# Designing a nanobody against a CheB-type methylesterase

The target is the CheB-type methylesterase domain of protein-glutamate methylesterase/protein-glutamine glutaminase 2 from Carboxydothermus hydrogenoformans.

Target sequence: PDTSFKKLILIGVSTGGPKALMEIIPRLPGNLDASVVIIQHMPEKFTASFAARLNNYSELYVKEAEDGESLERGKVLVARGGINLKLERKLGINVVRVRYTPLPRETIYWPSVDVAFRSALTVIEPHRIIAVLLTGMGDDGAQAMVEIKQKGGYTIAESEETAVVWGMPREAIERGGASEILPVYQIADRIVELVR

Starting nanobody, numbered sequentially: QVQLQESGGGLVQAGGSLRLSCAASERTSNILLMGWYRQAPGKEREFVATINTRGGTKYADSVKGRFTISRDNAKNTVYLQMNSLKPEDTAVYYCAARIWRGWDWYRYWGQGTQVTVSS

The two are predicted to dock like this:
């Protein structure tokens, strides 16, 4: 085993995201056998404060990810705004770490959901990935959802019922990238079920 | 309060060019994603192009290769260079900006500028 957690949970979100994340993260139990990485389109100056705010309502430990920081059970890492986040794993080391990069330059949003989610496929067995794509304008994350599902990961797209902006999850659904479609208020319980 | 002012619209023959401008009236403390949308009579407003503060761009398929979005950060202004215009490009063009306020993204719109392409 390469880590102390059973599942890696990836959450991508844009417009409507802070509200959606407040419906999900505080409801995750403190003993959840998972590491969580959140990719919220957000300016650099706000991600540390947002993570701290989310932490105040959560049983899990929530913080802005630092460059080089390892993924851990019970820790929720919020990607820093203004830059892309990738997950990486050195050969012979049983730890997955965060690496920030300005690449690729062509992504319109930083952090990009697609960049981060795809990187997970290079560092952990796909069946250990639960990828969640929530409300937001555009299609960032939709293609990565397809790729994760095709390789055996589990993918959840937020339903039209609760999405503040019916964009990112719709794109994932239309491309066949969602294993399941759920309203935001059901996602926390489903994550817990999938991690067990 | 951010206000967006478009200019540069008008009447042009098919095959011609126009350059639209959109100036933001105030500085914001947030990352400013700016772009253009358009709305033809009887149709929904549609995405045209967007540019971020690092120069990253995205275009609708219908305009790729013909339209170029650019920015001048010193003037808080974005431009849309529209070449090889077709009658189908006729629409009111709206500048849009996405600004982080109150723990979420908000979209702000300009008043719109008419572009008419005659055949």

All structures and binding outcomes here are computed, not measured.

## Arginine 98 to leucine

Problem: In the binder's CDR3 loop, Arg98 hydrogen-bonds to target Ser14, Thr15 and Tyr109 and touches Met137. What does leucine do here?

Solution: Computed binding is about unchanged, so the starting design remains the baseline. Leucine keeps only target Met137. A new hydrogen bond from binder Asn30 to target Lys45 may compensate.

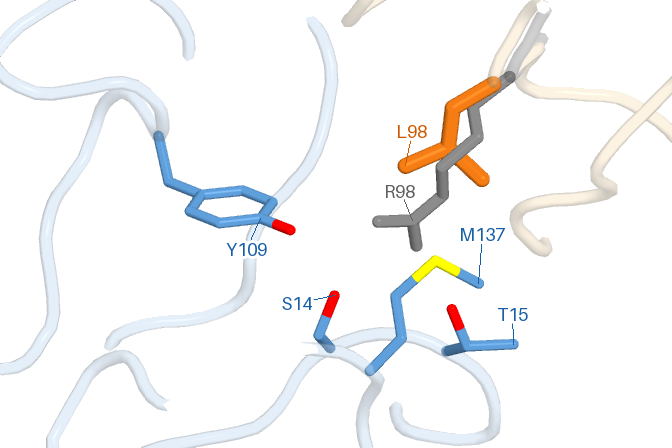
Arginine 98 (gray) to leucine (orange), with target Ser14, Thr15, Tyr109 and Met137 (blue). In every panel, a dashed line is a polar contact in that particular model; only those that persist from model to model count as bonds in the text.

## Asparagine 52 to glutamate, threonine 57 to valine, tryptophan 103 to phenylalanine, tryptophan 105 to methionine

Problem: In CDR2, Asn52 hydrogen-bonds to the target backbone at Thr107 and Ile108, and binder Thr57 grazes that loop. The CDR3 tryptophans cover target Ser49, Phe50 and His41 through Pro43. How does this variant fare?

Solution: It is predicted to bind worse. The model cannot place it reliably, and no single replacement can be blamed.

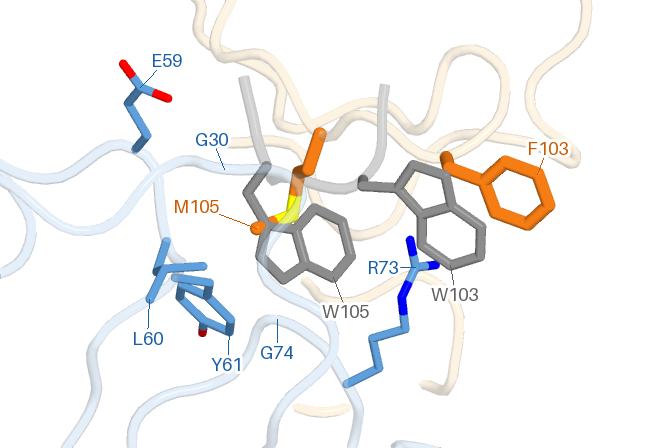
Tryptophan 105 to methionine and tryptophan 103 to phenylalanine, old binder overlaid on the new pose, with target Glu59, Tyr61 and Arg73.

## Leucine 33 to methionine

Problem: Leu33 in CDR1 rests against target Ile108 and Tyr109. Does a more flexible hydrophobic side chain matter?

Solution: The replacement is predicted to be tolerated, without displacing the baseline. Its contacts are too uncertain to interpret.

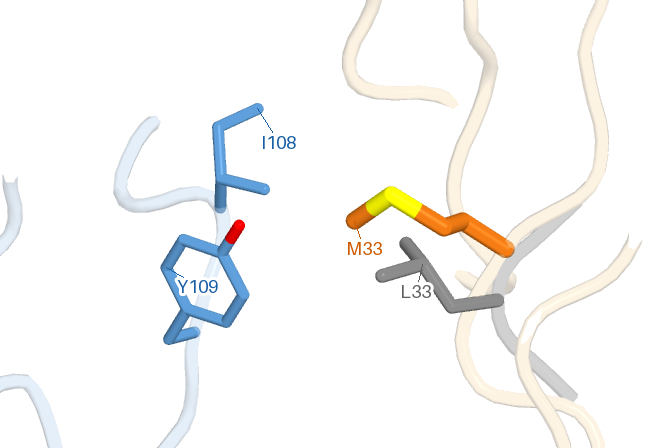
Leucine 33 to methionine, with target Ile108 and Tyr109.

## Leucine 33 to isoleucine, asparagine 52 to valine

Problem: Both binder residues meet target Ile108, one by packing and one by hydrogen bonding. What happens with two beta-branched hydrophobes?

Solution: Computed binding holds roughly level, and the baseline stays. The binder shifts, setting isoleucine against target Met137 and valine against target Ile108 and Tyr109. Binder Arg54 gains hydrogen bonds to the target backbone, perhaps replacing those lost.

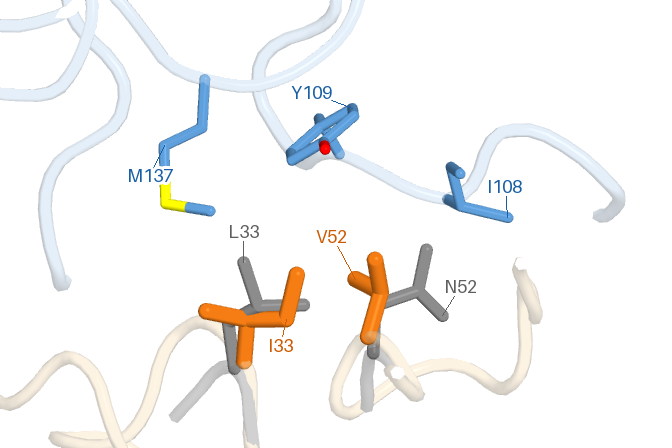
Leucine 33 to isoleucine and asparagine 52 to valine, old binder overlaid on the new pose, with target Ile108, Tyr109 and Met137.

## Tryptophan 105 to aspartate

Problem: Trp105 in CDR3 lies against target His41, Met42 and Pro43, hydrogen-bonding to the histidine's backbone. What does a small acid do instead?

Solution: Computed binding goes up, and this variant becomes the baseline. Aspartate hydrogen-bonds to target Thr15, while binder Leu32 and Trp103 gain contact with target Met42 and Arg53, respectively. A short polar group may suit the threonine's surroundings.

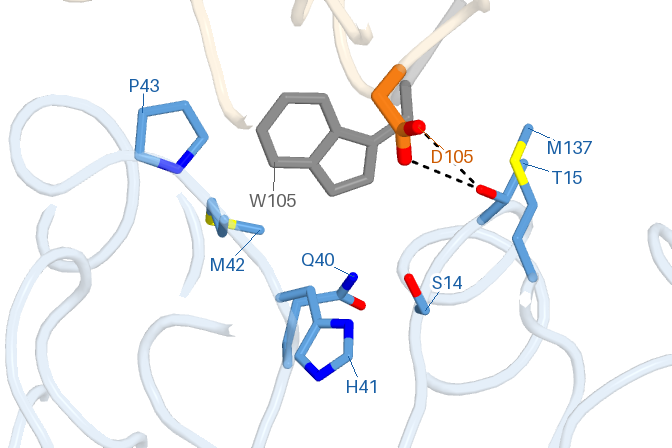
Tryptophan 105 to aspartate, with target Thr15, His41, Met42 and Pro43.

## Arginine 107 to methionine

Problem: Arg107 in CDR3 leans on target Met137. How does an uncharged partner compare?

Solution: By the model, it probably binds worse. Methionine finds no lasting contact, so arginine's reach may matter.

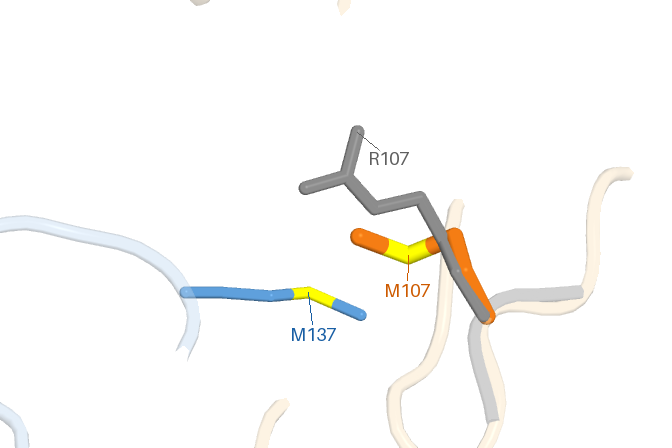
Arginine 107 to methionine, with target Met137.

## Serine 29 to aspartate, threonine 53 to serine

Problem: Ser29 in CDR1 brushes target Pro43, Lys45 and Phe46, while Thr53 in CDR2 contacts target Trp110. What follows from adding a charge and removing a methyl group?

Solution: Computed binding goes down. Aspartate forms a salt bridge with target Lys45, but serine loses target Trp110 and binder Trp103 leaves target Arg53. The lost packing may outweigh the charge pair.

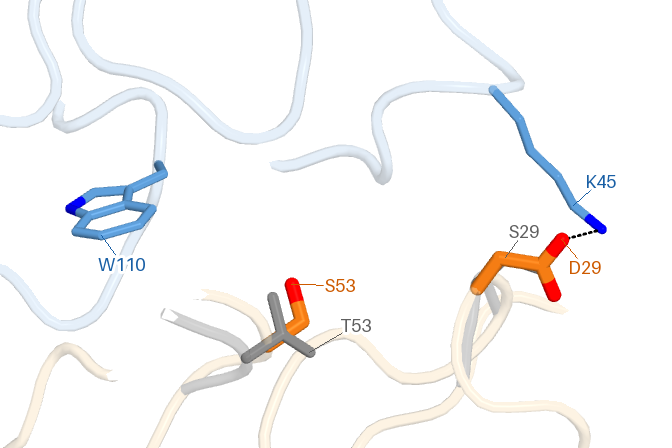
Serine 29 to aspartate and threonine 53 to serine, with target Lys45 and Trp110.

## Threonine 53 to asparagine

Problem: What if an amide takes the place of binder Thr53 against target Trp110?

Solution: This single replacement is predicted to be severely damaging. No dependable placement emerges, though asparagine's shape and polarity may fit poorly beside the ring.

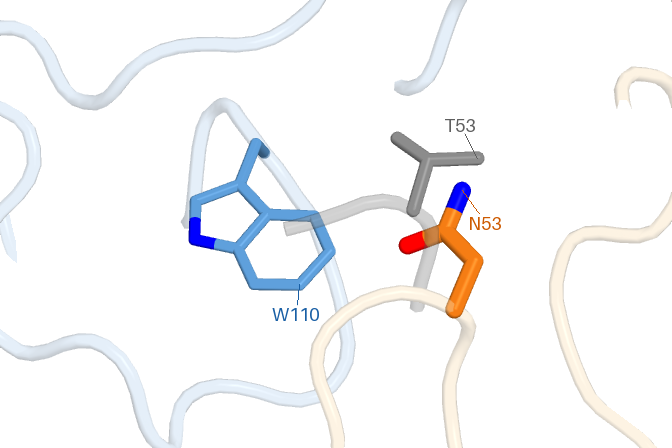
Threonine 53 to asparagine, with target Trp110.

## Serine 29 to phenylalanine, leucine 32 to isoleucine, tryptophan 100 to phenylalanine, aspartate 105 to glutamine

Problem: Leu32 in CDR1 and Trp100 in CDR3 share target Met42 and Pro43. Binder Ser29 skims that patch, and binder Asp105 bonds to target Thr15. What does reshaping all four do?

Solution: The variant is far less likely to bind, by the model. Its orientation is uncertain, leaving the cause open.

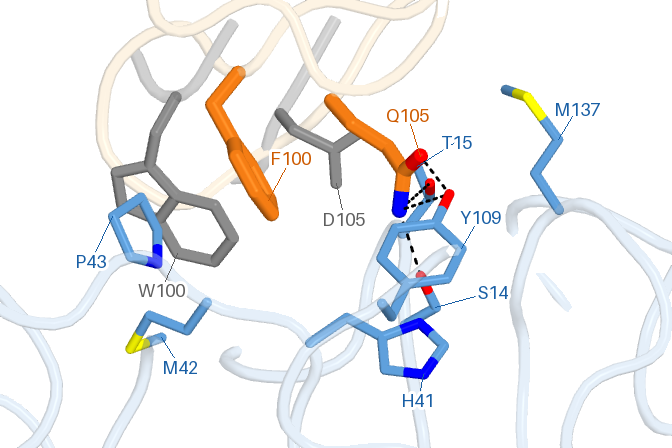
Tryptophan 100 to phenylalanine and aspartate 105 to glutamine, with target Thr15, Met42 and Pro43.

## Asparagine 30 to tyrosine, threonine 53 to leucine, arginine 98 to leucine, tryptophan 103 to tyrosine

Problem: These binder residues span all three CDRs, meeting target Lys45, Trp110, Ser14 and Phe50, respectively. How do tyrosines and leucines serve?

Solution: Computed binding falls sharply, with no trustworthy contacts to examine. Leucine 98 is tolerated alone in the starting design, so the other replacements or the combination may be responsible.

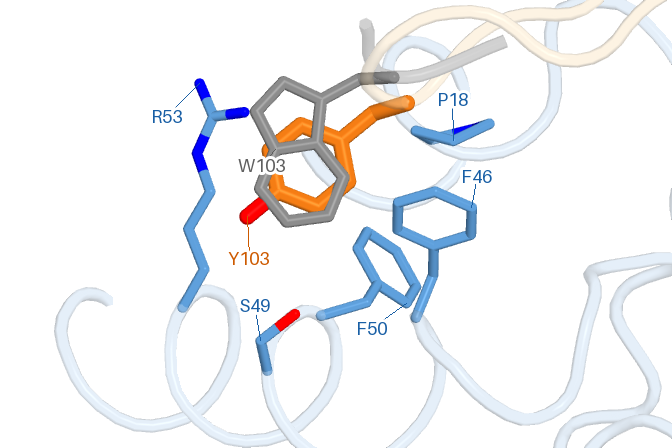
Tryptophan 103 to tyrosine, with target Ser49, Phe50 and Arg53.

## Leucine 32 to tyrosine, aspartate 105 to tryptophan

Problem: Binder Leu32 touches target His41 through Pro43, and binder Asp105 bonds to target Thr15. What if tryptophan returns alongside another aromatic?

Solution: The pair is predicted to be tolerated, and the baseline stays. Tryptophan regains its earlier contacts, while tyrosine meets target Tyr109 and hydrogen-bonds to the backbone of target Ile108 and Trp110. Those gains may offset losing aspartate.

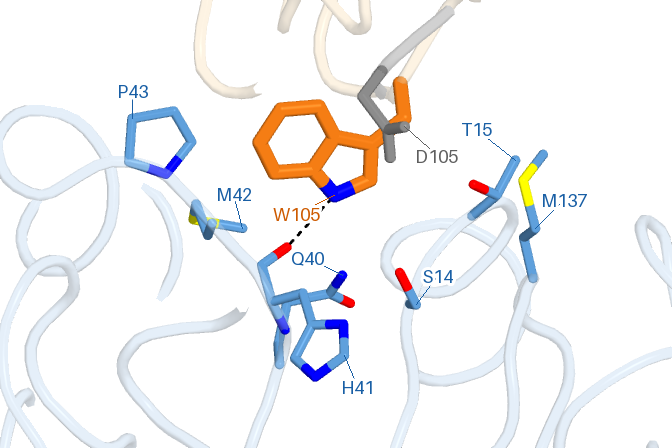
Aspartate 105 to tryptophan, with target Thr15, His41, Met42 and Pro43.

## Asparagine 52 to glutamate, glycine 56 to histidine, lysine 58 to tyrosine, tryptophan 100 to tyrosine

Problem: The three CDR2 residues lie around target Ile108, and binder Trp100 covers target Pro18, Met42, Pro43 and Phe46. What comes of a bulkier CDR2 and a smaller CDR3 ring?

Solution: The variant is predicted to bind far worse. Crowding or lost packing is plausible, but the modelled complex is too unreliable to say.

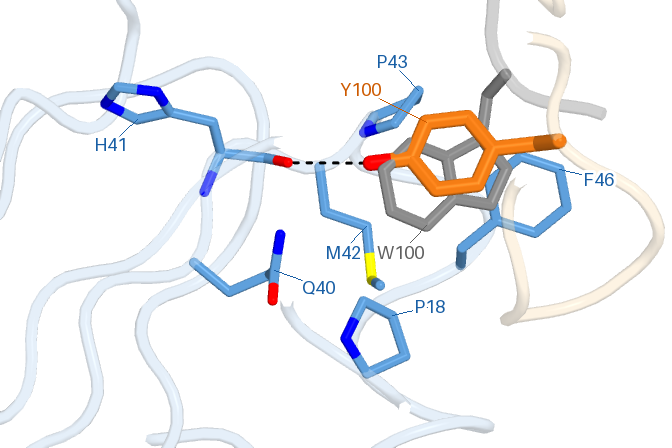
Tryptophan 100 to tyrosine, with target Pro18, Met42, Pro43 and Phe46.

## Arginine 27 to aspartate, aspartate 105 to asparagine

Problem: Arg27 in CDR1 sits near target Lys45, and binder Asp105 bonds to target Thr15. What happens when one charge reverses and the other disappears?

Solution: The pair is predicted to be advantageous and becomes the baseline. Binder Asp27 has no stable contact, but the pairing of positive charges is gone. Asparagine bonds to target Thr15 through both side chain and backbone. Either effect could explain the gain.

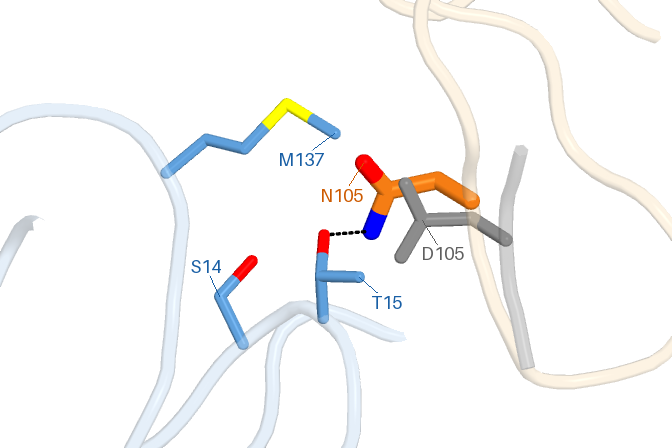
Aspartate 105 to asparagine, with target Ser14, Thr15 and Met137.

## Asparagine 52 to glutamine, threonine 57 to leucine, tryptophan 103 to valine, aspartate 104 to threonine

Problem: The CDR2 pair borders target Ile108. In CDR3, Trp103 spreads over target Phe46, Phe50 and Arg53, and binder Asp104 hydrogen-bonds to target Gly16's backbone. How do these replacements fare?

Solution: Computed binding drops steeply, and the binder has no convincing placement. Valine cannot span a tryptophan's surface, although its effect is not isolated.

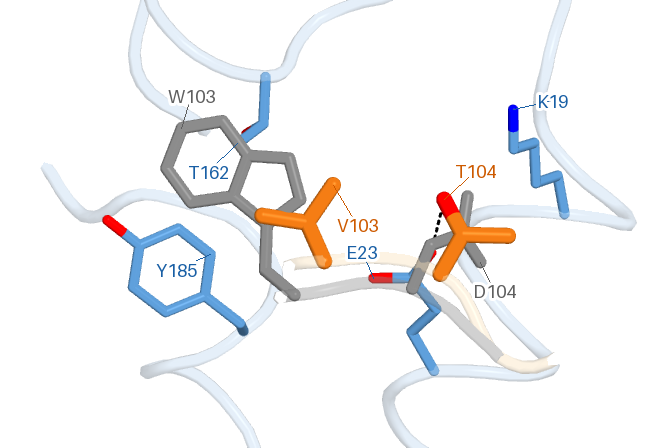
Tryptophan 103 to valine and aspartate 104 to threonine, old binder overlaid on the new pose, with target Lys19, Glu23, Thr162 and Tyr185.

## Lysine 58 to histidine, arginine 98 to methionine, aspartate 104 to asparagine, arginine 107 to tryptophan

Problem: Binder Lys58 forms a salt bridge with target Asp139, both arginines touch target Met137, and binder Asp104 bonds to target Gly16. Do these charged residues matter?

Solution: Replacing them together makes binding much less likely, by the model. Several polar interactions are at stake, but the uncertain structure cannot separate them.

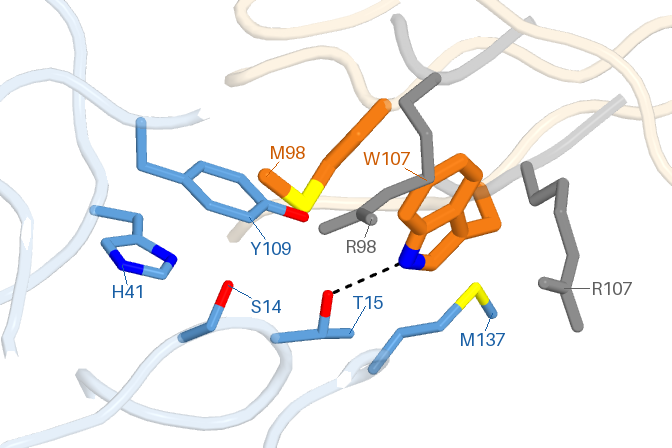
Arginine 98 to methionine and arginine 107 to tryptophan, with target Tyr109 and Met137.

## Threonine 28 to alanine, tyrosine 106 to lysine

Problem: Thr28 in CDR1 has no persistent target contact, and Tyr106 in CDR3 only grazes target Met137. What does replacing them do?

Solution: The pair is predicted to be highly damaging, and no reliable arrangement emerges. The contacts do not explain this; perhaps loop shape suffers.

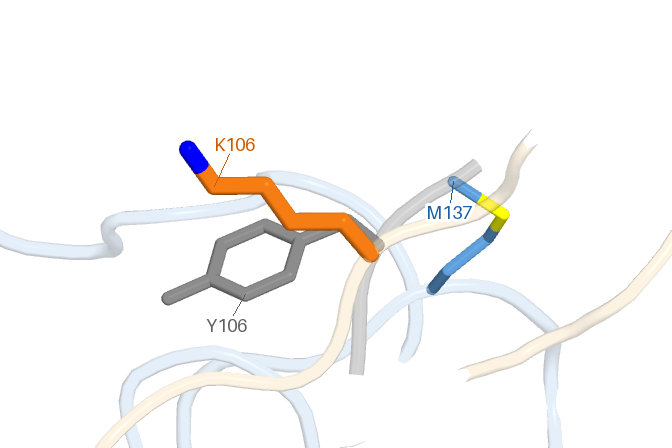
Tyrosine 106 to lysine, with target Met137.

## Serine 29 to aspartate, threonine 53 to serine, arginine 101 to lysine, glycine 102 to aspartate

Problem: In this baseline, binder Ser29 and CDR3's Arg101 lack stable target contacts. Binder Thr53 brushes target Trp110, and binder Gly102 skims target Pro43 and Phe46. Which way does this combination go?

Solution: It is predicted to bind better and becomes the baseline. Binder Asp29 rests against target Lys45, serine grazes target Gly82, and neither CDR3 replacement holds a contact. Binder Asn30 gains target Phe46, and binder Leu32 gains target His41 and Met42, so closer CDR1 packing may contribute. The first two replacements lower computed binding in the earlier baseline, suggesting that context matters.

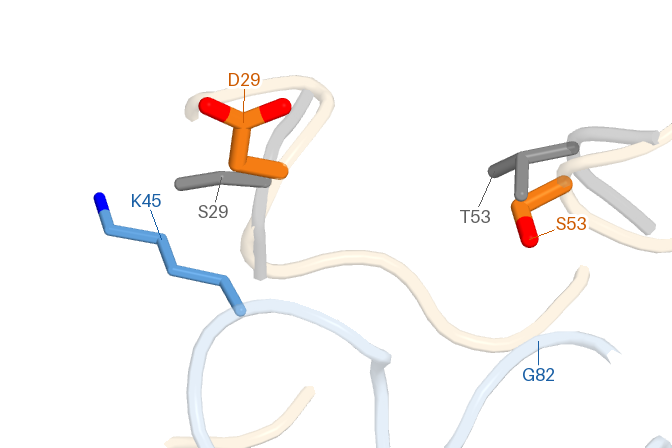
Serine 29 to aspartate and threonine 53 to serine, old binder overlaid on the new pose, with target Lys45 and Gly82.

## What this target wants

This last variant is the best overall, carrying Asp27, Asp29, Ser53, Lys101, Asp102 and Asn105. It is predicted to bind far better than the starting design, with moderate confidence in the interface.

Final sequence: QVQLQESGGGLVQAGGSLRLSCAASEDTDNILLMGWYRQAPGKEREFVATINSRGGTKYADSVKGRFTISRDNAKNTVYLQMNSLKPEDTAVYYCAARIWKDWDNYRYWGQGTQVTVSS

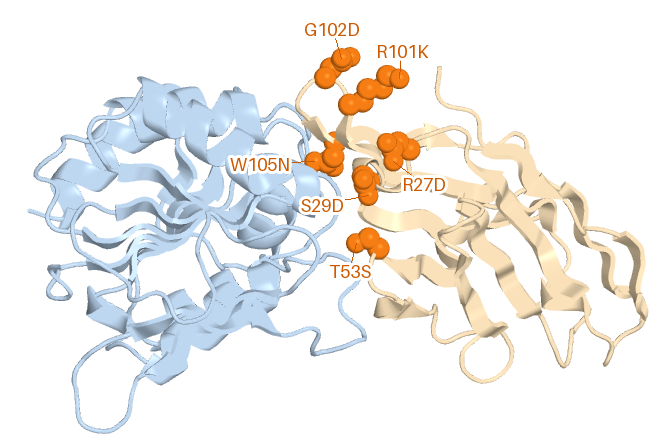
The final complex, with the target pale blue, the binder pale orange and changed side chains as orange spheres.

The predictions favor large aromatics at binder positions 100 and 103, which together cover target Met42, Pro43, Phe46 and Phe50. Every variant that shrinks either fares worse, though always with other replacements present. Binder Leu32 and Leu33 extend this packing, and position 33 tolerates similar hydrophobes.

Beside target Ser14 through Gly16, the predictions favor short polar side chains: binder Asp104, and aspartate or asparagine at 105. Binder Arg98 also bonds here, although leucine is tolerated in the starting design. Near target Lys45, the favored design has an acidic CDR1, but a salt bridge there guarantees no gain.

The predictions probably favor keeping binder Arg107 against target Met137. They argue against asparagine at binder position 53, against neutralizing positions 58, 98, 104 and 107 together, and against assuming that residues with little target contact, such as binder Thr28 and Tyr106, are free to change.